The target is an SRPBCC family protein from Jeotgalibaca porci. Its binding site is built from helices, strands and loops, and mixes aromatic and other nonpolar side chains with charged ones.

Target sequence: MNYRFENGKHAQLTIDLEIAAAKSEIWKLLATTEGITQWFPELHADNLPEAGMLTFKTENGQEEMTLLEYVEGAILSFKWGSGRVSFMLKELESAKTLIHFKEQLPYDFTGLSKDLAGWMMQLERLRTIAEKRAFTLDKDTFRKYIEEIETSLSERVI

The starting design is a helical minibinder of 75 residues: MSSFSPKVVDIVWILSIYVSQFSISVFGDPEELEEFMNELLEELIAENDLTEEEEEELREVLKEMLKKVKKKKKK

A model of the two together, with the target as the first chain:
């Protein structure tokens, strides 16, 4: 996983991730409920793009994530609280795909560093599922990502 | 429709990341997860200006998440 954090008008995380799977397989993992719930159980992607939203569902309620951009097989972008996330897929080879992920959050976002670090972990999870590998939880990696992001945030002038 | 405040929703996101990863892992100790998740929630409560109602909602949500994970792992 190759990532960079940028302090600008918003906190911005950019990740380039190579996955040993076909672009169409990864698209199903992003753009369908059956796919996305394999790596993000609370997130639902029903009837895209016609529904105009994804849904975050818990037993106590649900939140609507407005669809921002949709290009079948290539681009999925949606609201994430007061911020946004986006996925762009590029075929490198028949069974090798690049995901270009971006997350943009305002600096007053609740749990800012932990949310950014969380998405890094969810992308590792997505790759594990797509590559059909066994997943092992690594708590130390989460703490490492949080620390790296908090260090970057502390360097912000504003 | 959601009954959660924006802050509660954002924190539930963070909590669900860990729970979802543990739920689908073939390895893991439920007691270690519970300890880690309680520490994480207390950090988030301390870092944010939450009402007593919001804190109680979050503690209840985490309790239910952990209950489901323990039940699933026992099988």
């Amino acid at each position: 996983m190759n990532y960079r954090f940028e302090n600008g008008k918003h906190a911005q995380l950019t990740i380039d991730l190579e996955i040993a799977a076909a672009k169409s397989e990864i698209w199903k993992l992003l753009a369908t409920t059956e796919g996305i719930t394999q790596w993000f159980p609370e997130l639902h992607a029903d009837n895209l793009p016609e529904a105009g939203m994804l849904t975050f569902k818990t037993e106590n309620g649900q939140e609507e994530m407005t669809l921002l951009e949709y290009v079948e097989g290539a681009i999925l972008s949606f609201k994430w609280g007061s911020g946004r996330v986006s996925f762009m897929l590029k075929e490198l080879e028949s069974a090798k795909t690049l995901i270009h992920f971006k997350e943009q959050l305002p600096y007053d976002f609740t749990g800012l560093s932990k949310d950014l670090a969380g998405w890094m972990m969810q992308l590792e999870r997505l790759r594990t599922i797509a590559e059909k590998r066994a997943f092992t939880l690594d708590k130390d990696t989460f703490r490492k990502y949080i620390e790296e992001i908090e260090t970057s945030l502390s360097e912000r002038v504003i | 429709m959601s009954s959660f405040s924006p802050k509660v929703v954002d924190i539930v996101w963070i909590l669900s990341i860990y729970v979802s990863q543990f739920s689908i892992s073939v390895f893991g100790d439920p007691e270690e997860l519970e300890e880690f998740m309680n520490e994480l929630l207390e950090e988030l409560i301390a870092e944010n200006d939450l009402t007593e109602e919001e804190e109680e909602e979050l503690r209840e949500v985490l309790k239910e998440m952990l209950k489901k994970v323990k039940k699933k792992k026992k099988k």

Every structure and binding effect described here is computed rather than measured. Each candidate is made from, and compared with, the best design so far, called the template.

In the model, I11Y renders the binder less sticky toward the target. Both side chains rest against target T110 from the binder's first helix, but with tyrosine the binder shifts and loses contacts with target E63 and F109. The larger ring may not fit the original arrangement.

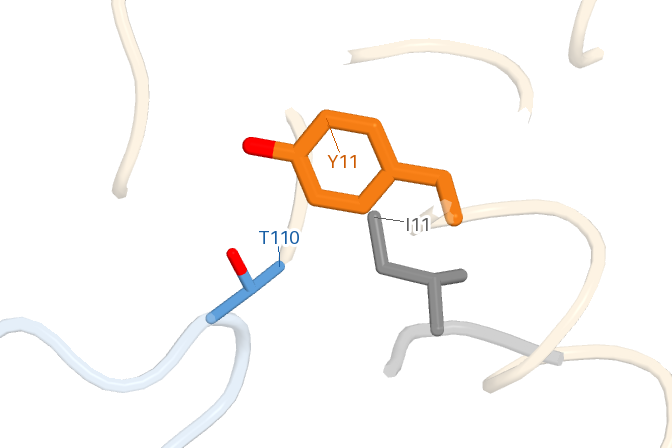
I11Y beside target T110, with the old side chain gray, the new one orange and the target blue. The close-ups each come from a single predicted structure, whose polar contacts are dashed; only those that persist from model to model count as bonds in the text.

The binder with S2V+W13K is a weaker predicted hit than the template. Valine gives up a hydrogen bond to target E63. Lysine forms a salt bridge with that glutamate but abandons the tryptophan's packing against target F56, M65 and W80. Either loss could be responsible.

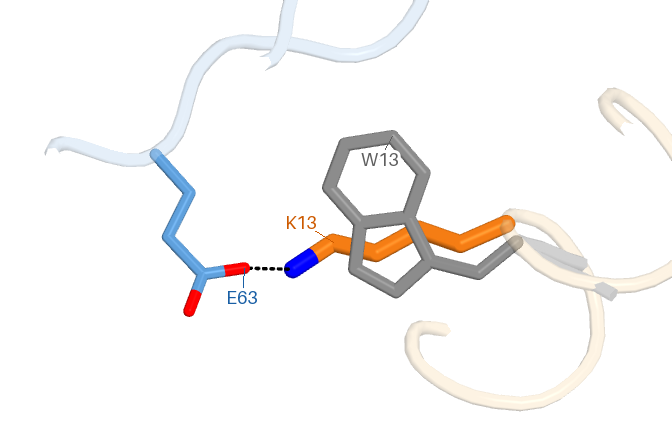
W13K and target E63, with the old binder laid onto the new pose.

With I17M+N48S, computed affinity roughly matches that of the template, which is retained. Methionine, in the first helix, keeps the contacts with target G118 and Q122 and adds F40, while loop position 48 only grazes the target either way. Hydrogen bonds lost elsewhere may offset the added packing.

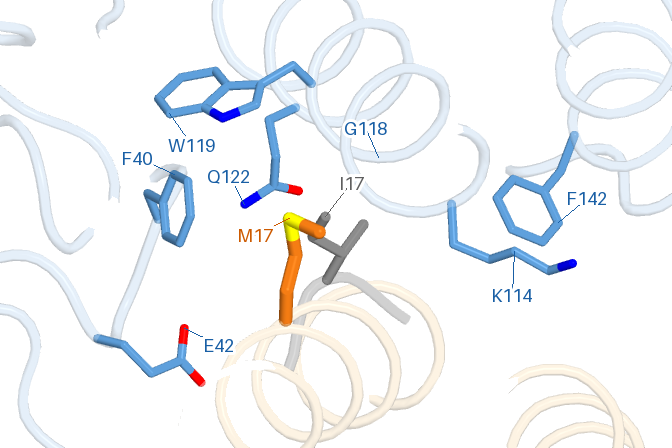
I17M among target residues including F40, G118 and Q122.

For F22L+I24Q, the predicted binding outlook is negative. At the end of the first helix, leucine fails to reach target L137 as phenylalanine did, and glutamine trades packing against target R125 for a hydrogen bond to it. Lost nonpolar contact is a plausible cause.

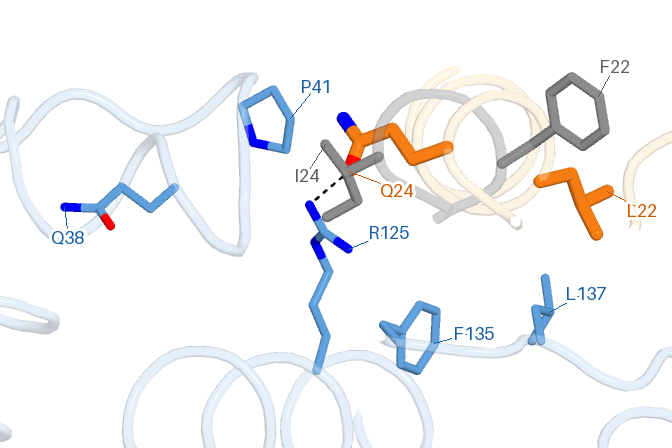
F22L and I24Q near target R125, F135 and L137.

V61L, compared with the template, produces looser modelled binding. This third-helix position goes from brushing target N60 to lying against it, while binder V12 leaves target F56 and binder V26 loses its backbone hydrogen bond to target F135. The local contact alone does not explain the decline.

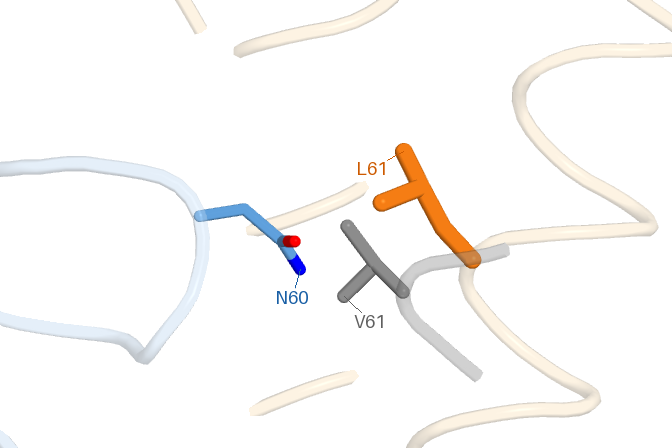
V61L beside target N60.

Relative to the template, D10N+S25K is expected to bind worse. Asparagine preserves the first helix's contacts with target F109 and T110. In the following loop, serine's hydrogen bond to the backbone of target F135 disappears and lysine finds no lasting partner, which makes it the likelier cause, though unproven.

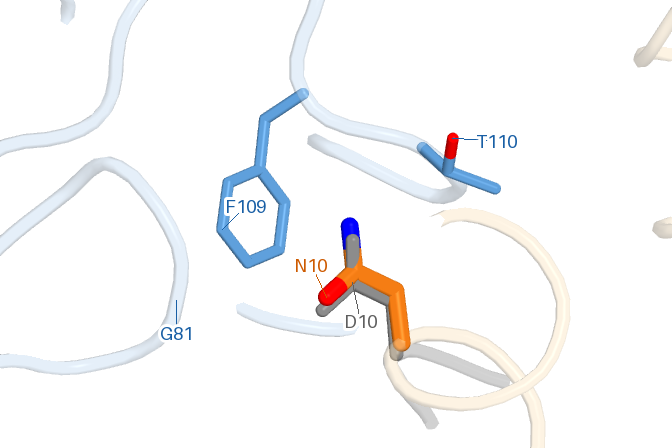
D10N with target G81, F109 and T110.

S25V leaves the modelled binder less sticky toward the target. Valine touches target F135 but has no hydroxyl to bond with its backbone. The binder also shifts, losing contacts with target N60 and E63, which suggests that a branched side chain is awkward in this loop.

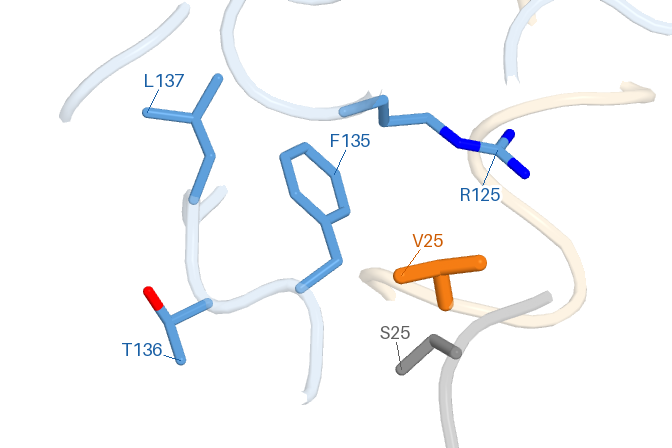
S25V near target R125, F135, T136 and L137.

The binder with Q21I is a stronger predicted hit and becomes the template. Glutamine, in the first helix, made hydrogen bonds to target Q122 and the backbone of M121 amid largely nonpolar neighbours. Isoleucine forgoes both and nestles against target M121, Q122 and F135, while binder Y18 gains a hydrogen bond to the backbone of target G118. A hydrocarbon probably suits this patch because it is cheaper to remove from water than an amide.

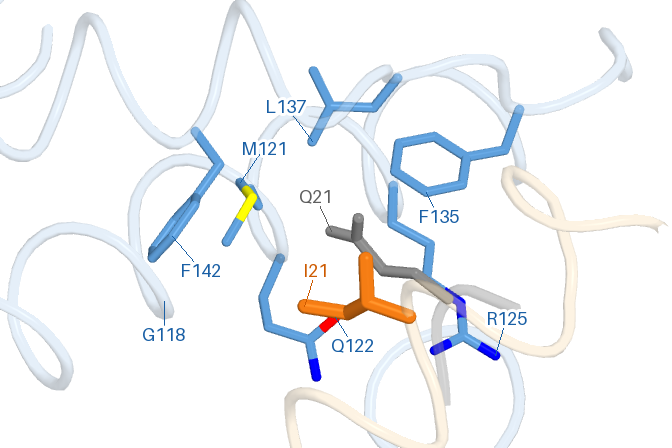
Q21I among target residues including M121, Q122 and F135.

With D10E+L44H, computed affinity falls sharply. Glutamate adds hydrogen bonds to target S82 and T110, and histidine, in the second helix, meets target K114 as leucine did. However, binder Y18 loses its bonds to the backbone of target K114 and G118, which may outweigh the gains.

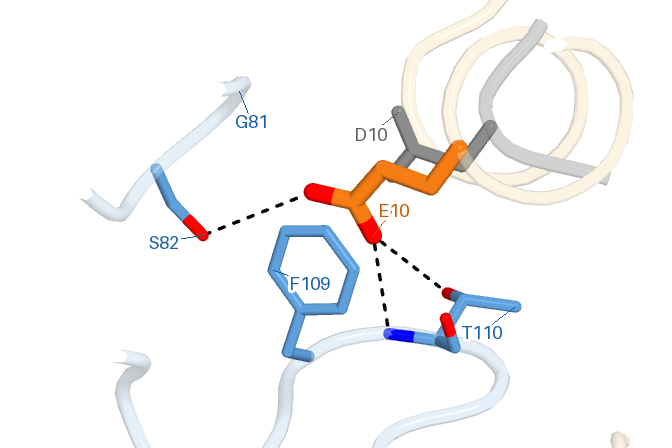
D10E with target G81, S82, F109 and T110.

The predicted outlook for S25G is neutral, and the template stands. By now this loop serine merely leans on target F135, without its earlier hydrogen bond. Glycine removes that contact, apparently at little cost.

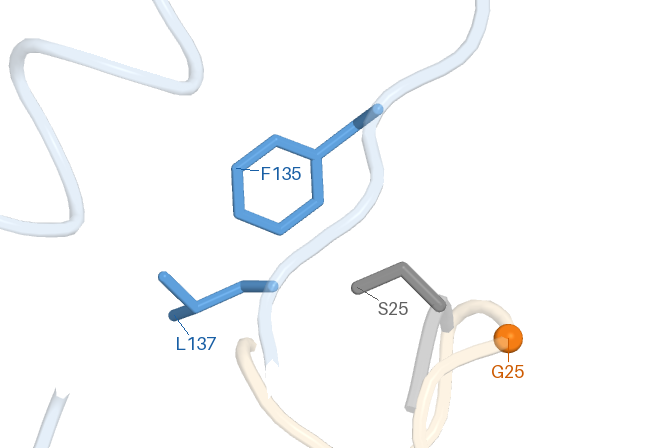
S25G near target F135 and L137.

L44Y produces far looser modelled binding than the template. Tyrosine keeps leucine's contact with target K114 and adds G111, but binder F4, V9 and I11 lose contacts with the target. Extra bulk on the second helix may disturb the seating of the first.

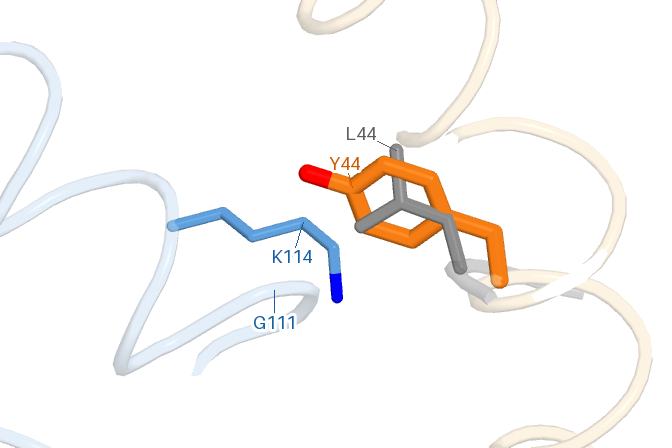
L44Y beside target G111 and K114.

Relative to the template, D10T+S16A is expected to bind better, and both first-helix mutations are carried forward. Threonine touches target F109 as well as T110, while alanine stays against target E42 without serine's hydrogen bond. Added packing and alanine's preference for helices could each contribute, but their effects are not separated.

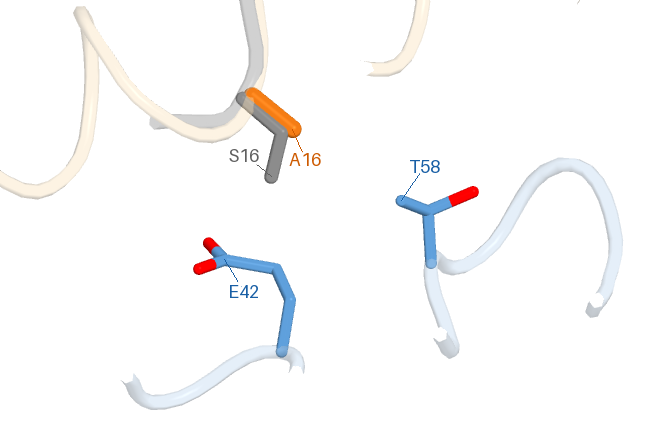
S16A with target E42 and T58.

Y18W+F27E renders the binder far less sticky in the prediction. In the first helix, tryptophan still meets target M121 and F142 but lacks tyrosine's hydrogen bonds to the backbone of target K114 and G118. In the loop, glutamate surrenders phenylalanine's contact with target K139 and scarcely reaches T136. Either original ring may be important.

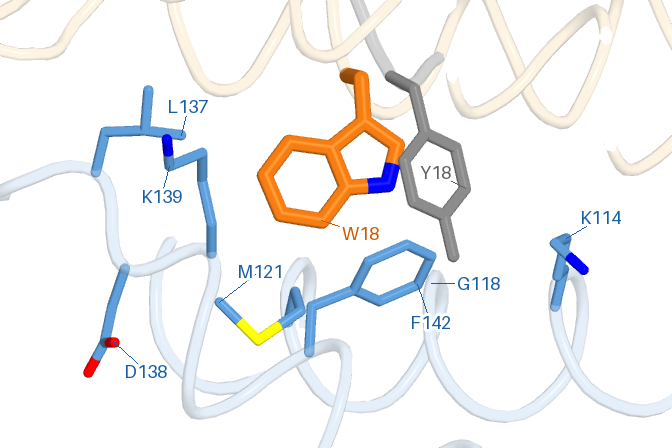
Y18W among target residues including K114, G118, M121 and F142.

The binder with S20Q is a weaker predicted hit. This first-helix position exchanges a hydrogen bond to target R125 for bonds to Q122 and the backbone of W39. Meanwhile binder I17 parts from target F56 and W80, so the polar gains seem to come at the expense of aromatic packing.

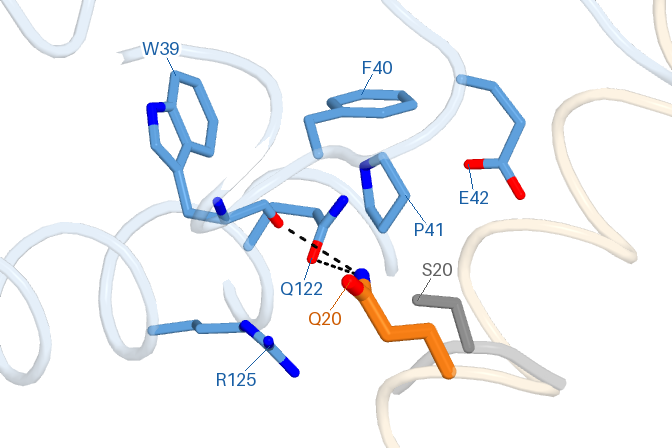
S20Q near target W39, P41, Q122 and R125.

With N48F, computed affinity drops far below the template's. The loop asparagine hardly met target T110 and G111, whereas phenylalanine presses on both, and binder I17 again loses target F56 and W80. A large group here may push the first helix out of place.

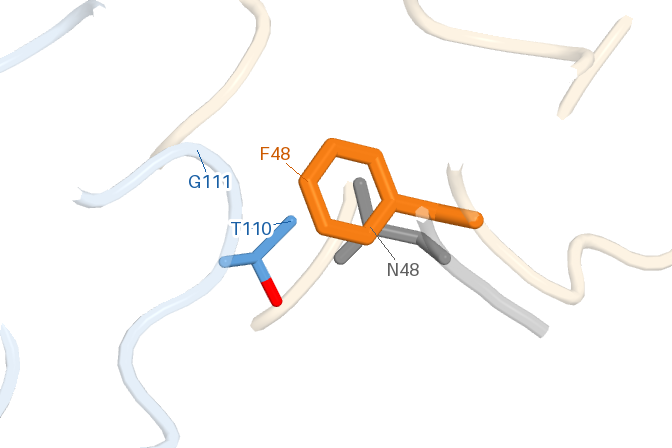
N48F beside target T110 and G111.

For W13R+I21L, the predicted outlook is positive, and this candidate becomes the template. Arginine retains tryptophan's packing against target F56, M65 and W80 and adds a salt bridge to E63, a combination the shorter lysine did not achieve in the starting design. Leucine keeps isoleucine's partners, target M121, Q122 and F135. The salt bridge is an attractive explanation, but neither mutation is tested alone.

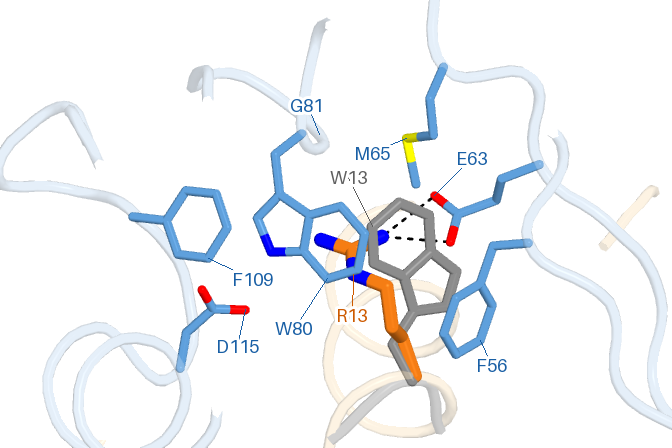
W13R among target residues including F56, E63, M65 and W80.

S25G, made on this template, produces about equivalent modelled binding and is not adopted. The loop serine now rests on target L137, and glycine has no stable contact. Once more, the serine's packing appears dispensable.

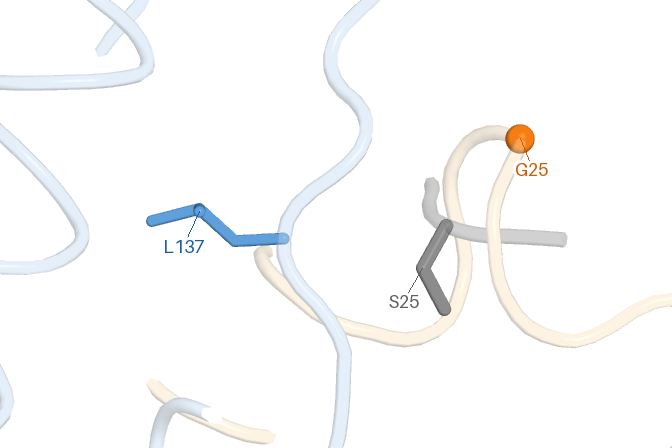
S25G beside target L137.

The best design overall carries D10T+W13R+S16A+Q21L. It is predicted to bind far better than the starting design, and its interface is modelled with confidence.

Final sequence: MSSFSPKVVTIVRILAIYVSLFSISVFGDPEELEEFMNELLEELIAENDLTEEEEEELREVLKEMLKKVKKKKKK

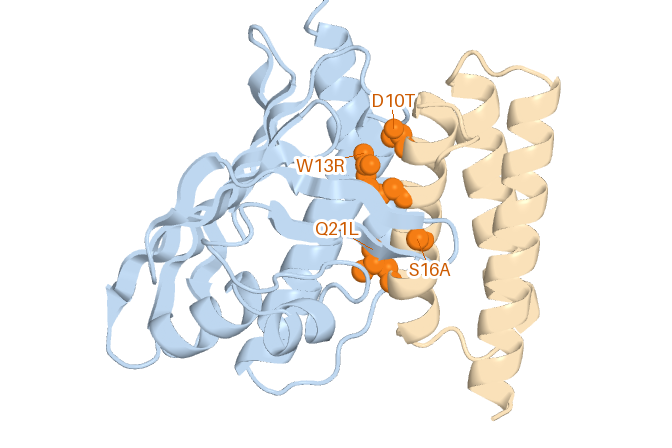
The final complex, with the target pale blue, the binder pale orange and the side chains that differ from the start as orange spheres.

The predictions favor a binder whose first helix carries a largely nonpolar face. Binder I17 lies against target F40, F56 and W80, and F22 against target M121, L137 and F142, while Y18 combines packing with hydrogen bonds to the target backbone. The clearest preference is for an aliphatic residue at binder position 21. Arginine at 13, which both packs and pairs with target E63, threonine at 10 and alanine at 16 are supported only as members of pairs. On the second helix, binder L40 and L44 meet target K114, and E43 and E47 form salt bridges with it.

The predictions disfavor aromatic rings at binder positions 11, 44 and 48, glutamine at 20 and leucine at 61, and position 25 is best kept small. Above all, they argue against new contacts that come at the cost of the packing of binder I17 or the hydrogen bonds of binder Y18.